Tuning a nanobody against ribosomal silencing factor RsfS

The starting design is a nanobody that sits against the bacterial ribosomal silencing factor RsfS, using all three CDR loops and part of its framework to cover a patch of helices, strands and loops. Every structure and binding effect described here is a prediction; nothing has been measured.

Target sequence: MQGKALQEFVIDKIDDLKGQDIVTIDVQGKSSITDFMIICTGTSTRHVTSIAEHVEQESRAAGLMPLGIEGKSAADWVVVDLGDVIVHVMQEESRQLYELEKLWG

Starting nanobody: EVQLVESGGGLVQPGGSLTLSCAASGFSVSGNPMAWYRQAPGKKRELVAGVFPIDMPAYMDSVKGRFTISRDNAKNSVYLQMNSLRAEDTAVYYCAARYYPGDGPPKSYWGQGTLVTVSS

The two are predicted to dock like this:
């Protein structure tokens, strides 16, 4: 599973747990580490963790082995590395401070 | 108590270089997102660069290729190397982080700022 199918899969898993404000950024030609970034907002540290773990677990169950997951201890910003897609699950204040959409969009 | 203290600002000619430091206390910079902002007179504070989870440094277009952000875990510090400086880089530079203190929600922390003046 790759390309648009992977993006749609990730968006569906974020939607399962009601992740907010989902944005996809095409970083091909801008980043050497991934092709797409998918960013969403969680409303609490627990919500952020739940979304990120759901994406990780469902990806593994679908036969897509995640390369890593980072940031769970603070759960202000959790990153799930799926290779071709990197998923960013952030609380609103973290999302506004670091402005990934401006940096990569 | 979490504190961020910037240093290294000064007066420099166009085309020159400066290294800014952000010393952190009360938390480890290792593995935590860190960012540099700047505020020019009469303008809003703007993001300059960040170092993020998965060691993914990123820069605003206005500084890309000229500025480099890095961490020094041994000194618990983050640096901004500024090369090929221009007059429009004149600003007060701030480091910022979000940090979870363990007994409350994550909070945003800002340093006091360090002034960079680029003038002939």
């Amino acid at each position: 599973m790759q390309g648009k199918a992977l993006q749609e899969f990730v968006i569906d898993k974020i939607d399962d747990l009601k992740g907010q404000d989902i944005v996809t950024i095409d970083v091909q030609g801008k980043s050497s580490i991934t092709d797409f970034m998918i960013i969403c907002t969680g409303t609490s540290t627990r919500h952020v963790t739940s979304i990120a773990e759901h994406v990780e677990q469902e990806s593994r169950a679908a036969g897509l082995m995640p390369l890593g997951i980072e940031g769970k201890s603070a759960a202000d910003w959790v990153v799930v590395d799926l290779g071709d897609v990197i998923v960013h699950v952030m609380q609103e204040e973290s999302r506004q401070l670091y402005e990934l959409e401006k940096l990569w969009g | 108590e979490v504190q961020l203290v910037e240093s290294g600002g000064g007066l420099v000619q166009p085309g020159g270089s400066l290294t800014l430091s952000c010393a952190a206390s009360g938390f480890s910079v290792s593995g935590n997102p860190m960012a540099w902002y700047r505020q020019a007179p009469g303008k809003k504070r703007e993001l300059v660069a960040g170092v993020f989870p998965i060691d993914m440094p990123a820069y605003m277009d206005s500084v890309k290729g000229r500025f480099t952000i890095s961490r020094d875990n041994a000194k618990n510090s983050v640096y901004l190397q500024m090369n090929s400086l221009r007059a429009e880089d004149t600003a007060v530079y701030y480091c910022a982080a979000r940090y979870y203190p363990g007994d409350g929600p994550p909070k945003s922390y800002w340093g006091q700022g360090t002034l960079v003046t680029v003038s002939s």

Numbering runs sequentially along each chain, with no antibody scheme. The binder's CDR1 meets target Trp77 and Tyr98, CDR2 stretches from target Val79 to Trp104, and CDR3 lies by target Asp76 and Glu93. Each step mutates the best design so far, and only improvements carry forward.

What does I54L do in CDR2, where the binder's Ile54 touches only target Val79? The predicted effect is positive, and the mutation is kept. Leu54 also reaches target Glu70, Asp81 and Ile86, with a backbone hydrogen bond to Glu70. Leucine branches farther from the backbone, which probably suits this strand surface.

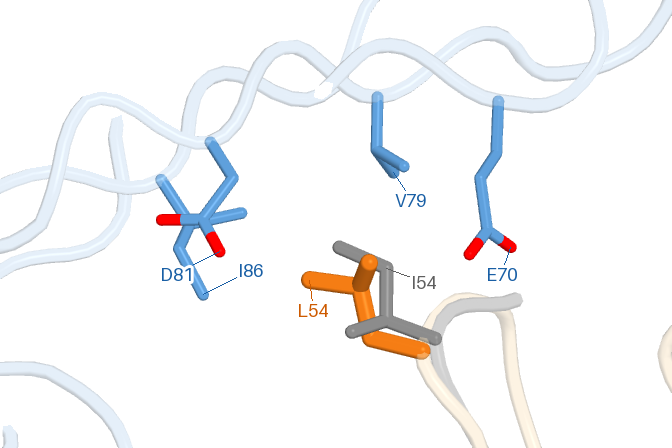
I54L beside target Glu70, Val79, Asp81 and Ile86, with the old side chain gray, the new one orange and the target blue. These views use one predicted model apiece and draw its polar contacts as dashes; the text follows the consensus of the predictions, so the two can differ.

How does P53Y/Y59P fare? In CDR2, Pro53 rests on target Trp77 and Val79, while Tyr59 grazes target Leu103. The pair is far inferior by the score. Tyr53 adds contacts with target Glu70 and Gly71, but binder Met56 loses target Met37. Removing one proline and adding another may strain the backbone, though the blame cannot be divided.

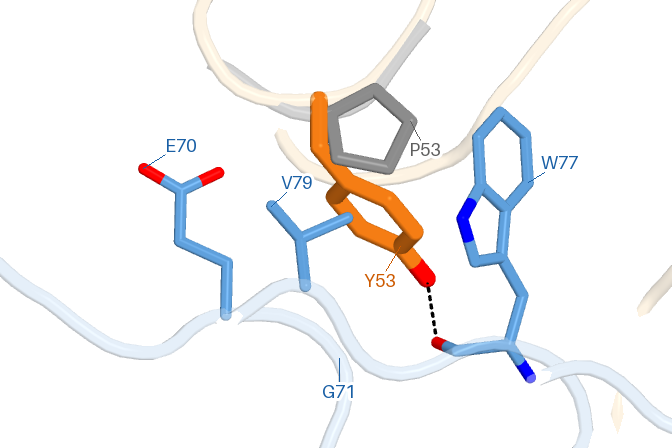
P53Y with target Glu70, Gly71, Trp77 and Val79.

What about Y100P, at a CDR3 tyrosine that leans on target Ala74? It outperforms the best design so far in silico and carries forward. Pro100 touches the same alanine, so the contacts do not explain the gain. Proline may stiffen the loop in a useful shape.

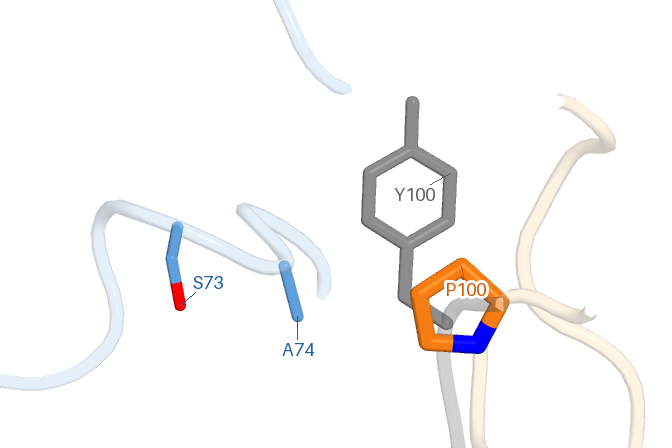
Y100P near target Ser73 and Ala74.

What happens with L54V, given that Leu54 spans target Glu70, Val79, Asp81 and Ile86? Predicted binding is much weaker. Val54 retains only Val79, the backbone hydrogen bond disappears, and binder Arg98 loses its salt bridge to target Glu93. Valine branches early, like isoleucine, and seems to lack leucine's reach.

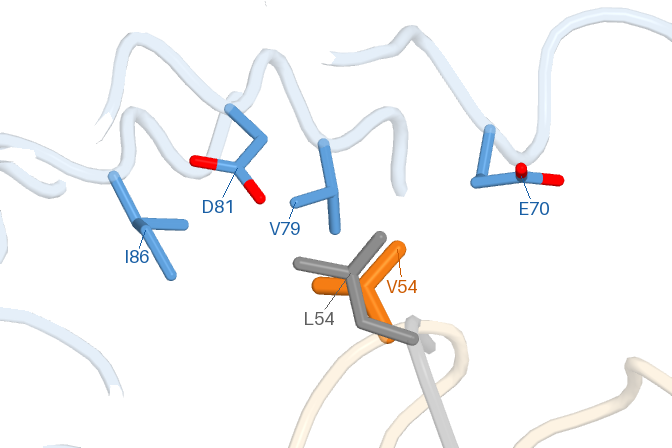
L54V with target Glu70, Val79, Asp81 and Ile86.

Does A58G matter, removing a CDR2 methyl group that lies against target Leu103 and Trp104? The predicted effect is about neutral, so alanine stays in the best design so far. Gly58 only brushes those residues, suggesting that the methyl contributes little on balance.

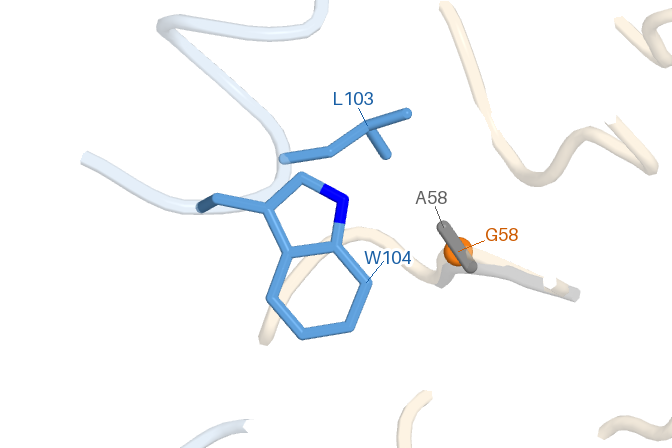
A58G beside target Leu103 and Trp104.

What comes of A58L/R98E? Besides enlarging that alanine, it reverses the charge of CDR3's Arg98, which forms salt bridges with target Asp76 and Glu93. The variant underperforms badly in silico. No reliable bound arrangement emerges, so there are no new contacts to interpret. Crowding and charge repulsion are both plausible, but this step cannot separate them.

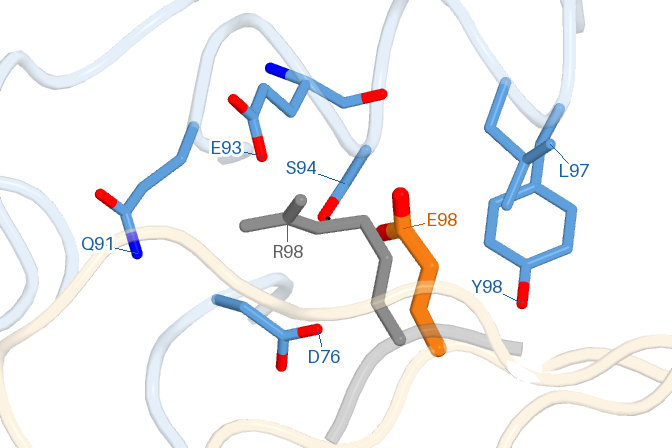
R98E with target Asp76, Glu93 and their neighbors.

How does L54N, a polar side chain of similar size, compare with the leucine lying across target Val79 and Ile86? It is far inferior by the score. Asn54 touches only Val79, while binder Phe52 trades target Tyr98 and Leu103 for His88. Size alone appears insufficient, and leucine's nonpolar surface probably helps seat the loop.

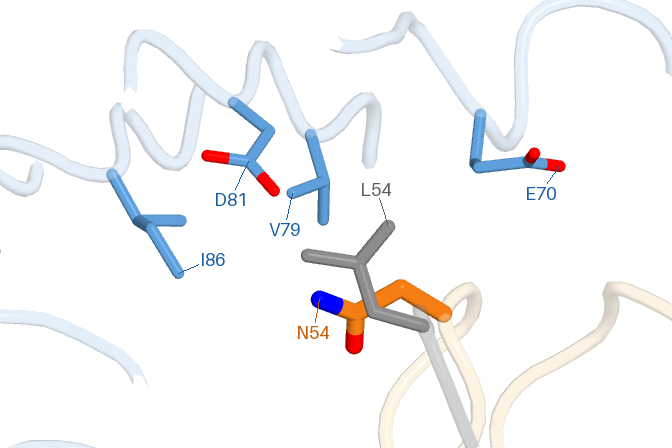
L54N among target Glu70, Val79, Asp81 and Ile86.

What does R98E do alone? Beyond its salt bridges, binder Arg98 lies along target Ser94 and Leu97 and has a backbone hydrogen bond to Tyr98. The predicted effect is strongly negative. Glu98 keeps that bond and hydrogen bonds to Ser94, but puts a negative charge near target Asp76, and binder Pro106 loses target Thr45. Hydrogen bonding apparently cannot make up for turning attraction into repulsion.

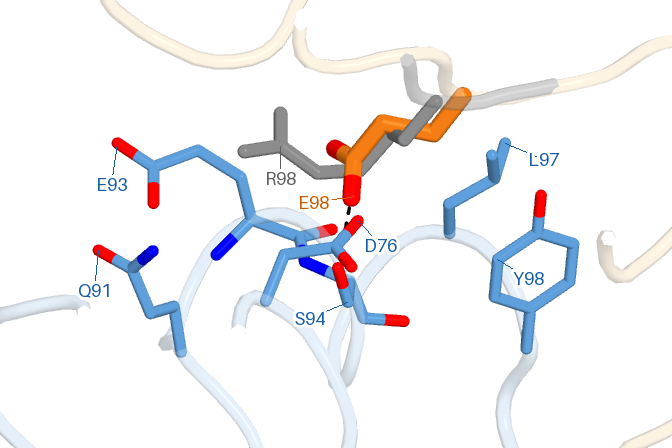
R98E near target Asp76, Glu93, Ser94 and Tyr98.

And R98F, which puts a neutral ring where arginine pairs with target Asp76 and Glu93? Predicted binding is again much weaker. Phe98 touches both acids but cannot form salt bridges, and binder Pro106 loses target Thr45 and Asp76. Avoiding repulsion is not enough, so the site likely wants the positive charge itself.

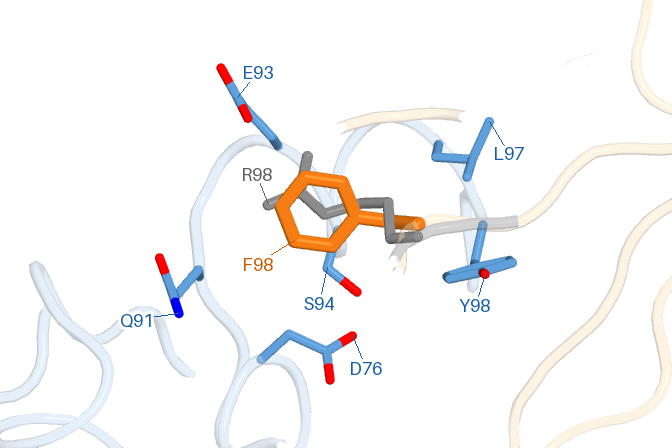
R98F near target Asp76, Glu93, Ser94 and Tyr98.

What follows from P33L/P106A? CDR1's Pro33 nestles against target Trp77 and Tyr98, and CDR3's Pro106 meets target Thr45 and Asp76. The double mutant is far inferior by the score, and its placement on the target is too uncertain to read. Either proline, or both, may help shape the binding loops.

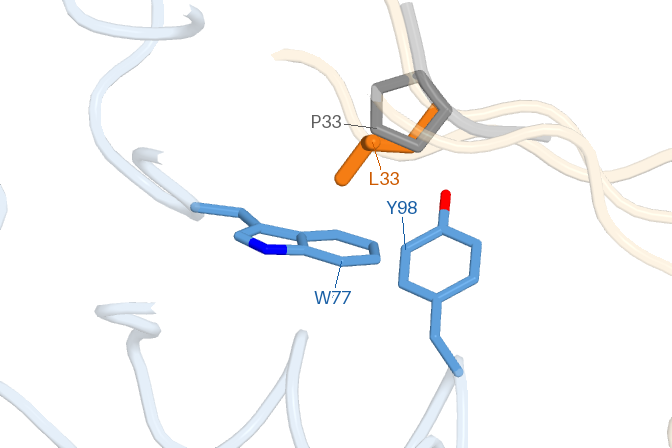
P33L beside target Trp77 and Tyr98.

Does Y59R change anything, when the binder's Tyr59 only skims target Leu103? It underperforms in silico. Arg59 is just as peripheral, and binder Met56 loses its contact with target Met37. These small changes offer no clear explanation.

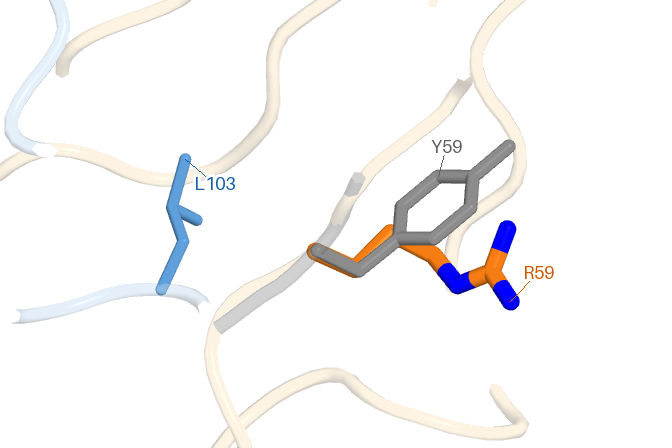
Y59R next to target Leu103.

What is the effect of P53D, at the CDR2 proline resting on target Trp77 and Val79? Predicted binding is weaker. Asp53 makes only glancing contacts, binder Leu54 loses its packing and hydrogen bond with target Glu70, and binder Met56 leaves target Trp104. Proline probably positions its neighbors, and an acid near Glu70 may add repulsion.

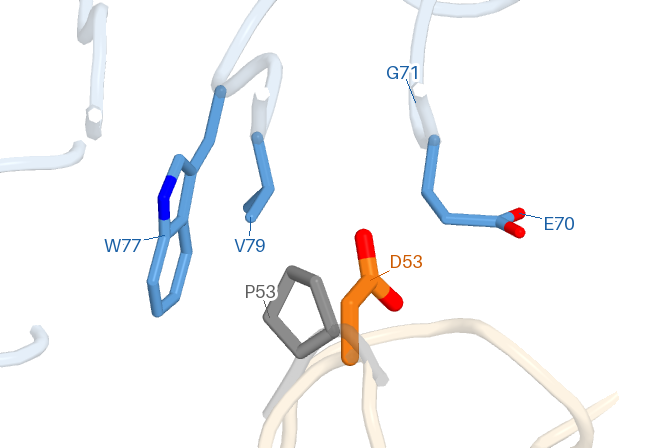
P53D with target Glu70, Gly71, Trp77 and Val79.

How does P106G play out, where the binder's proline meets target Thr45 and Asp76? The predicted effect is negative. Gly106 makes no lasting contact, although binder Pro100 picks up Asp76 and binder Asp103 hydrogen bonds to Thr45. A more flexible CDR3 may rearrange without recovering what the ring provided.

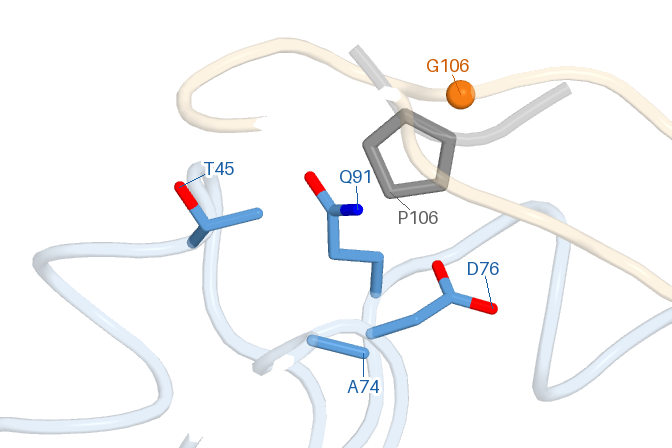
P106G near target Thr45, Ala74, Asp76 and Gln91.

What about P57I/A58G in CDR2? Pro57 hardly reaches target Trp104, while Ala58 lies against target Leu103 and Trp104. The pair is superior by the score, and both mutations are kept. The new residues make only light contact, but binder Phe52 gains Trp104 and binder Met56 exchanges target Met37 for His88, suggesting that the loop resettles. Since A58G alone is neutral, the gain probably needs Ile57, either by itself or together with glycine.

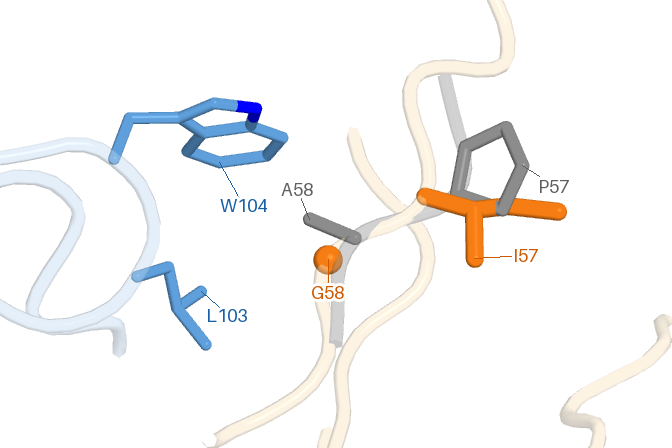
P57I/A58G beside target Leu103 and Trp104.

Does S28T register, at a CDR1 serine with no persistent target contact? Predicted binding is essentially unchanged, and serine stays. Thr28 does not engage the target either, as might be expected of a conservative change outside the interface.

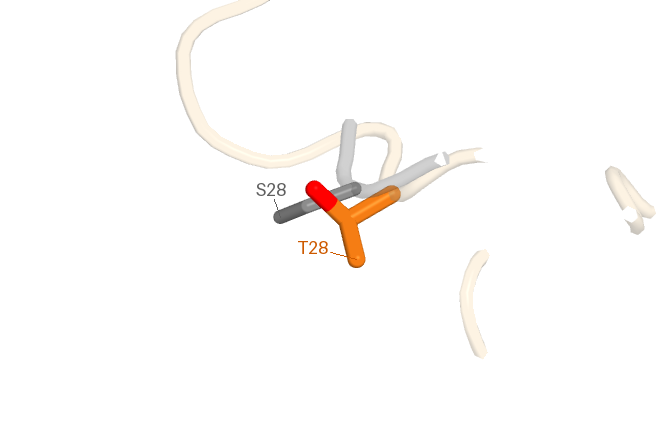
S28T, with no target residue close enough to draw.

What happens when A96Y enlarges the CDR3 alanine that touches target Leu97? The design underperforms by a wide margin in silico. Tyr96 and binder Leu47 both gain contact with target Tyr98, but binder Ala35 loses its packing there and binder Pro33 its backbone hydrogen bond. A hydrogen bond from binder Tyr37 to target Glu99 also goes. The large ring seems to disrupt an already snug fit.

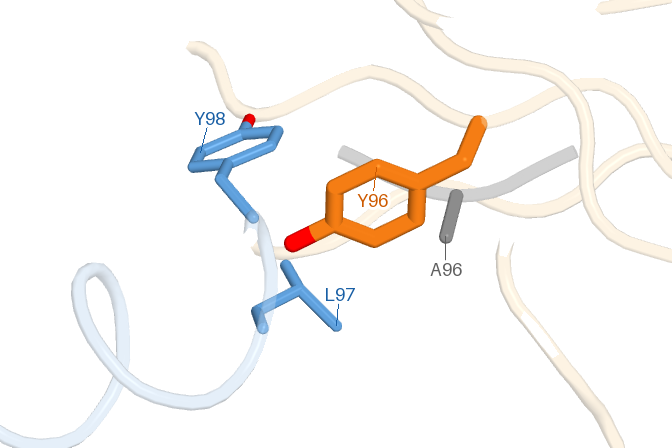
A96Y with target Leu97 and Tyr98.

How does F52D/L54A do in CDR2? Phe52 contacts target Trp77, Tyr98, Leu100, Leu103 and Trp104, while Leu54 covers the strands around target Val79. It is inferior by the score. Asp52 keeps only Trp77, and Ala54 touches target Glu70 and Val79. Lost hydrophobic packing is the likely cost, though neither mutation is isolated. The contacts do not clearly explain why the drop is milder than with valine or asparagine at position 54.

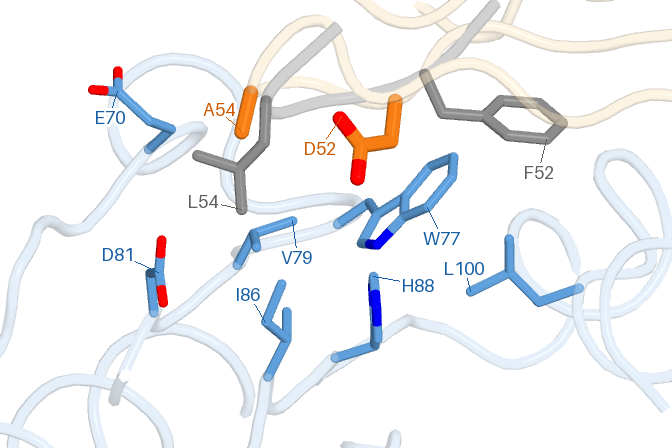
F52D/L54A with target Glu70, Trp77, Val79, Leu100 and nearby residues.

What does G58I do, where the binder's glycine just brushes target Leu103 and Trp104? The predicted effect is strongly negative. Ile58 presses against both, but binder Phe52 loses both, and binder Tyr37 loses its hydrogen bond to target Glu99. Alanine and glycine are tolerated here, so bulk probably keeps Phe52 from its partners.

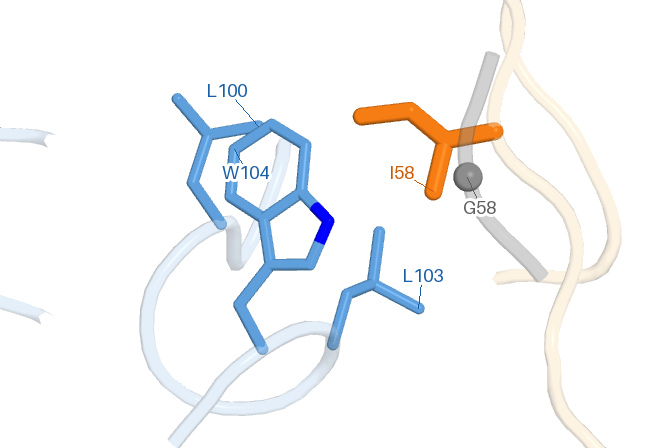
G58I beside target Leu100, Leu103 and Trp104.

How does P33S fare, at the CDR1 proline that touches target Trp77 and Tyr98 and makes a backbone hydrogen bond to the latter? Predicted binding is weaker. Ser33 preserves all these interactions, so the contacts give no explanation. Proline's rigidity or nonpolar ring may be what is missed.

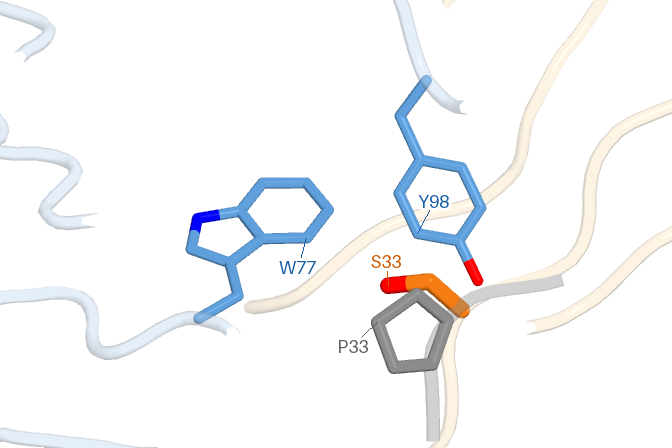
P33S beside target Trp77 and Tyr98.

The best design overall carries I54L/P57I/A58G/Y100P. It far outperforms the start in silico, and its interface is predicted with confidence.

Final nanobody: EVQLVESGGGLVQPGGSLTLSCAASGFSVSGNPMAWYRQAPGKKRELVAGVFPLDMIGYMDSVKGRFTISRDNAKNSVYLQMNSLRAEDTAVYYCAARYPPGDGPPKSYWGQGTLVTVSS

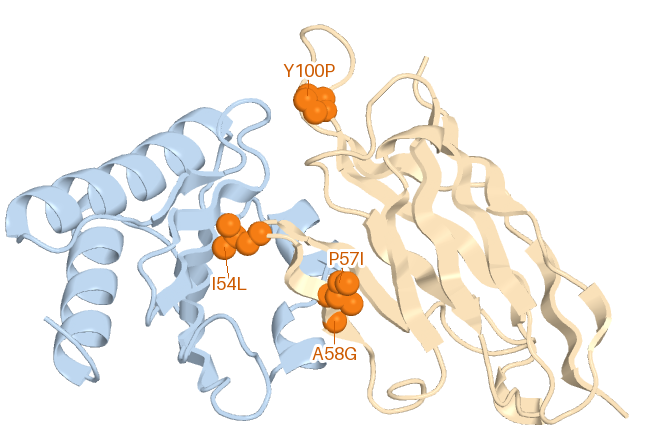
The final complex, with the target pale blue, the binder pale orange and side chains that differ from the start as orange spheres.

Against this face of RsfS, the predictions favor a binder that combines hydrophobic packing with a well-placed positive charge. Arg98 supplies that charge to target Asp76 and Glu93. Leu54 has the shape and nonpolar character for the strands around target Val79, and the aromatic Phe52 lies against the patch running from target Trp77 to Trp104. The binder's framework residues Tyr37, Leu47, Met60 and Trp110 add contacts, though none is varied here.

The predictions also favor prolines at binder positions 33, 53, 100 and 106, probably for loop shape, and small residues at 58 and 96, with Ile57 accompanying Gly58. They disfavor acidic residues at 53 or 98, a neutral ring at 98, and a shorter or polar side chain at 54. Bulk at 58 or 96 is also best avoided, since in the models its new contacts come at the expense of existing ones.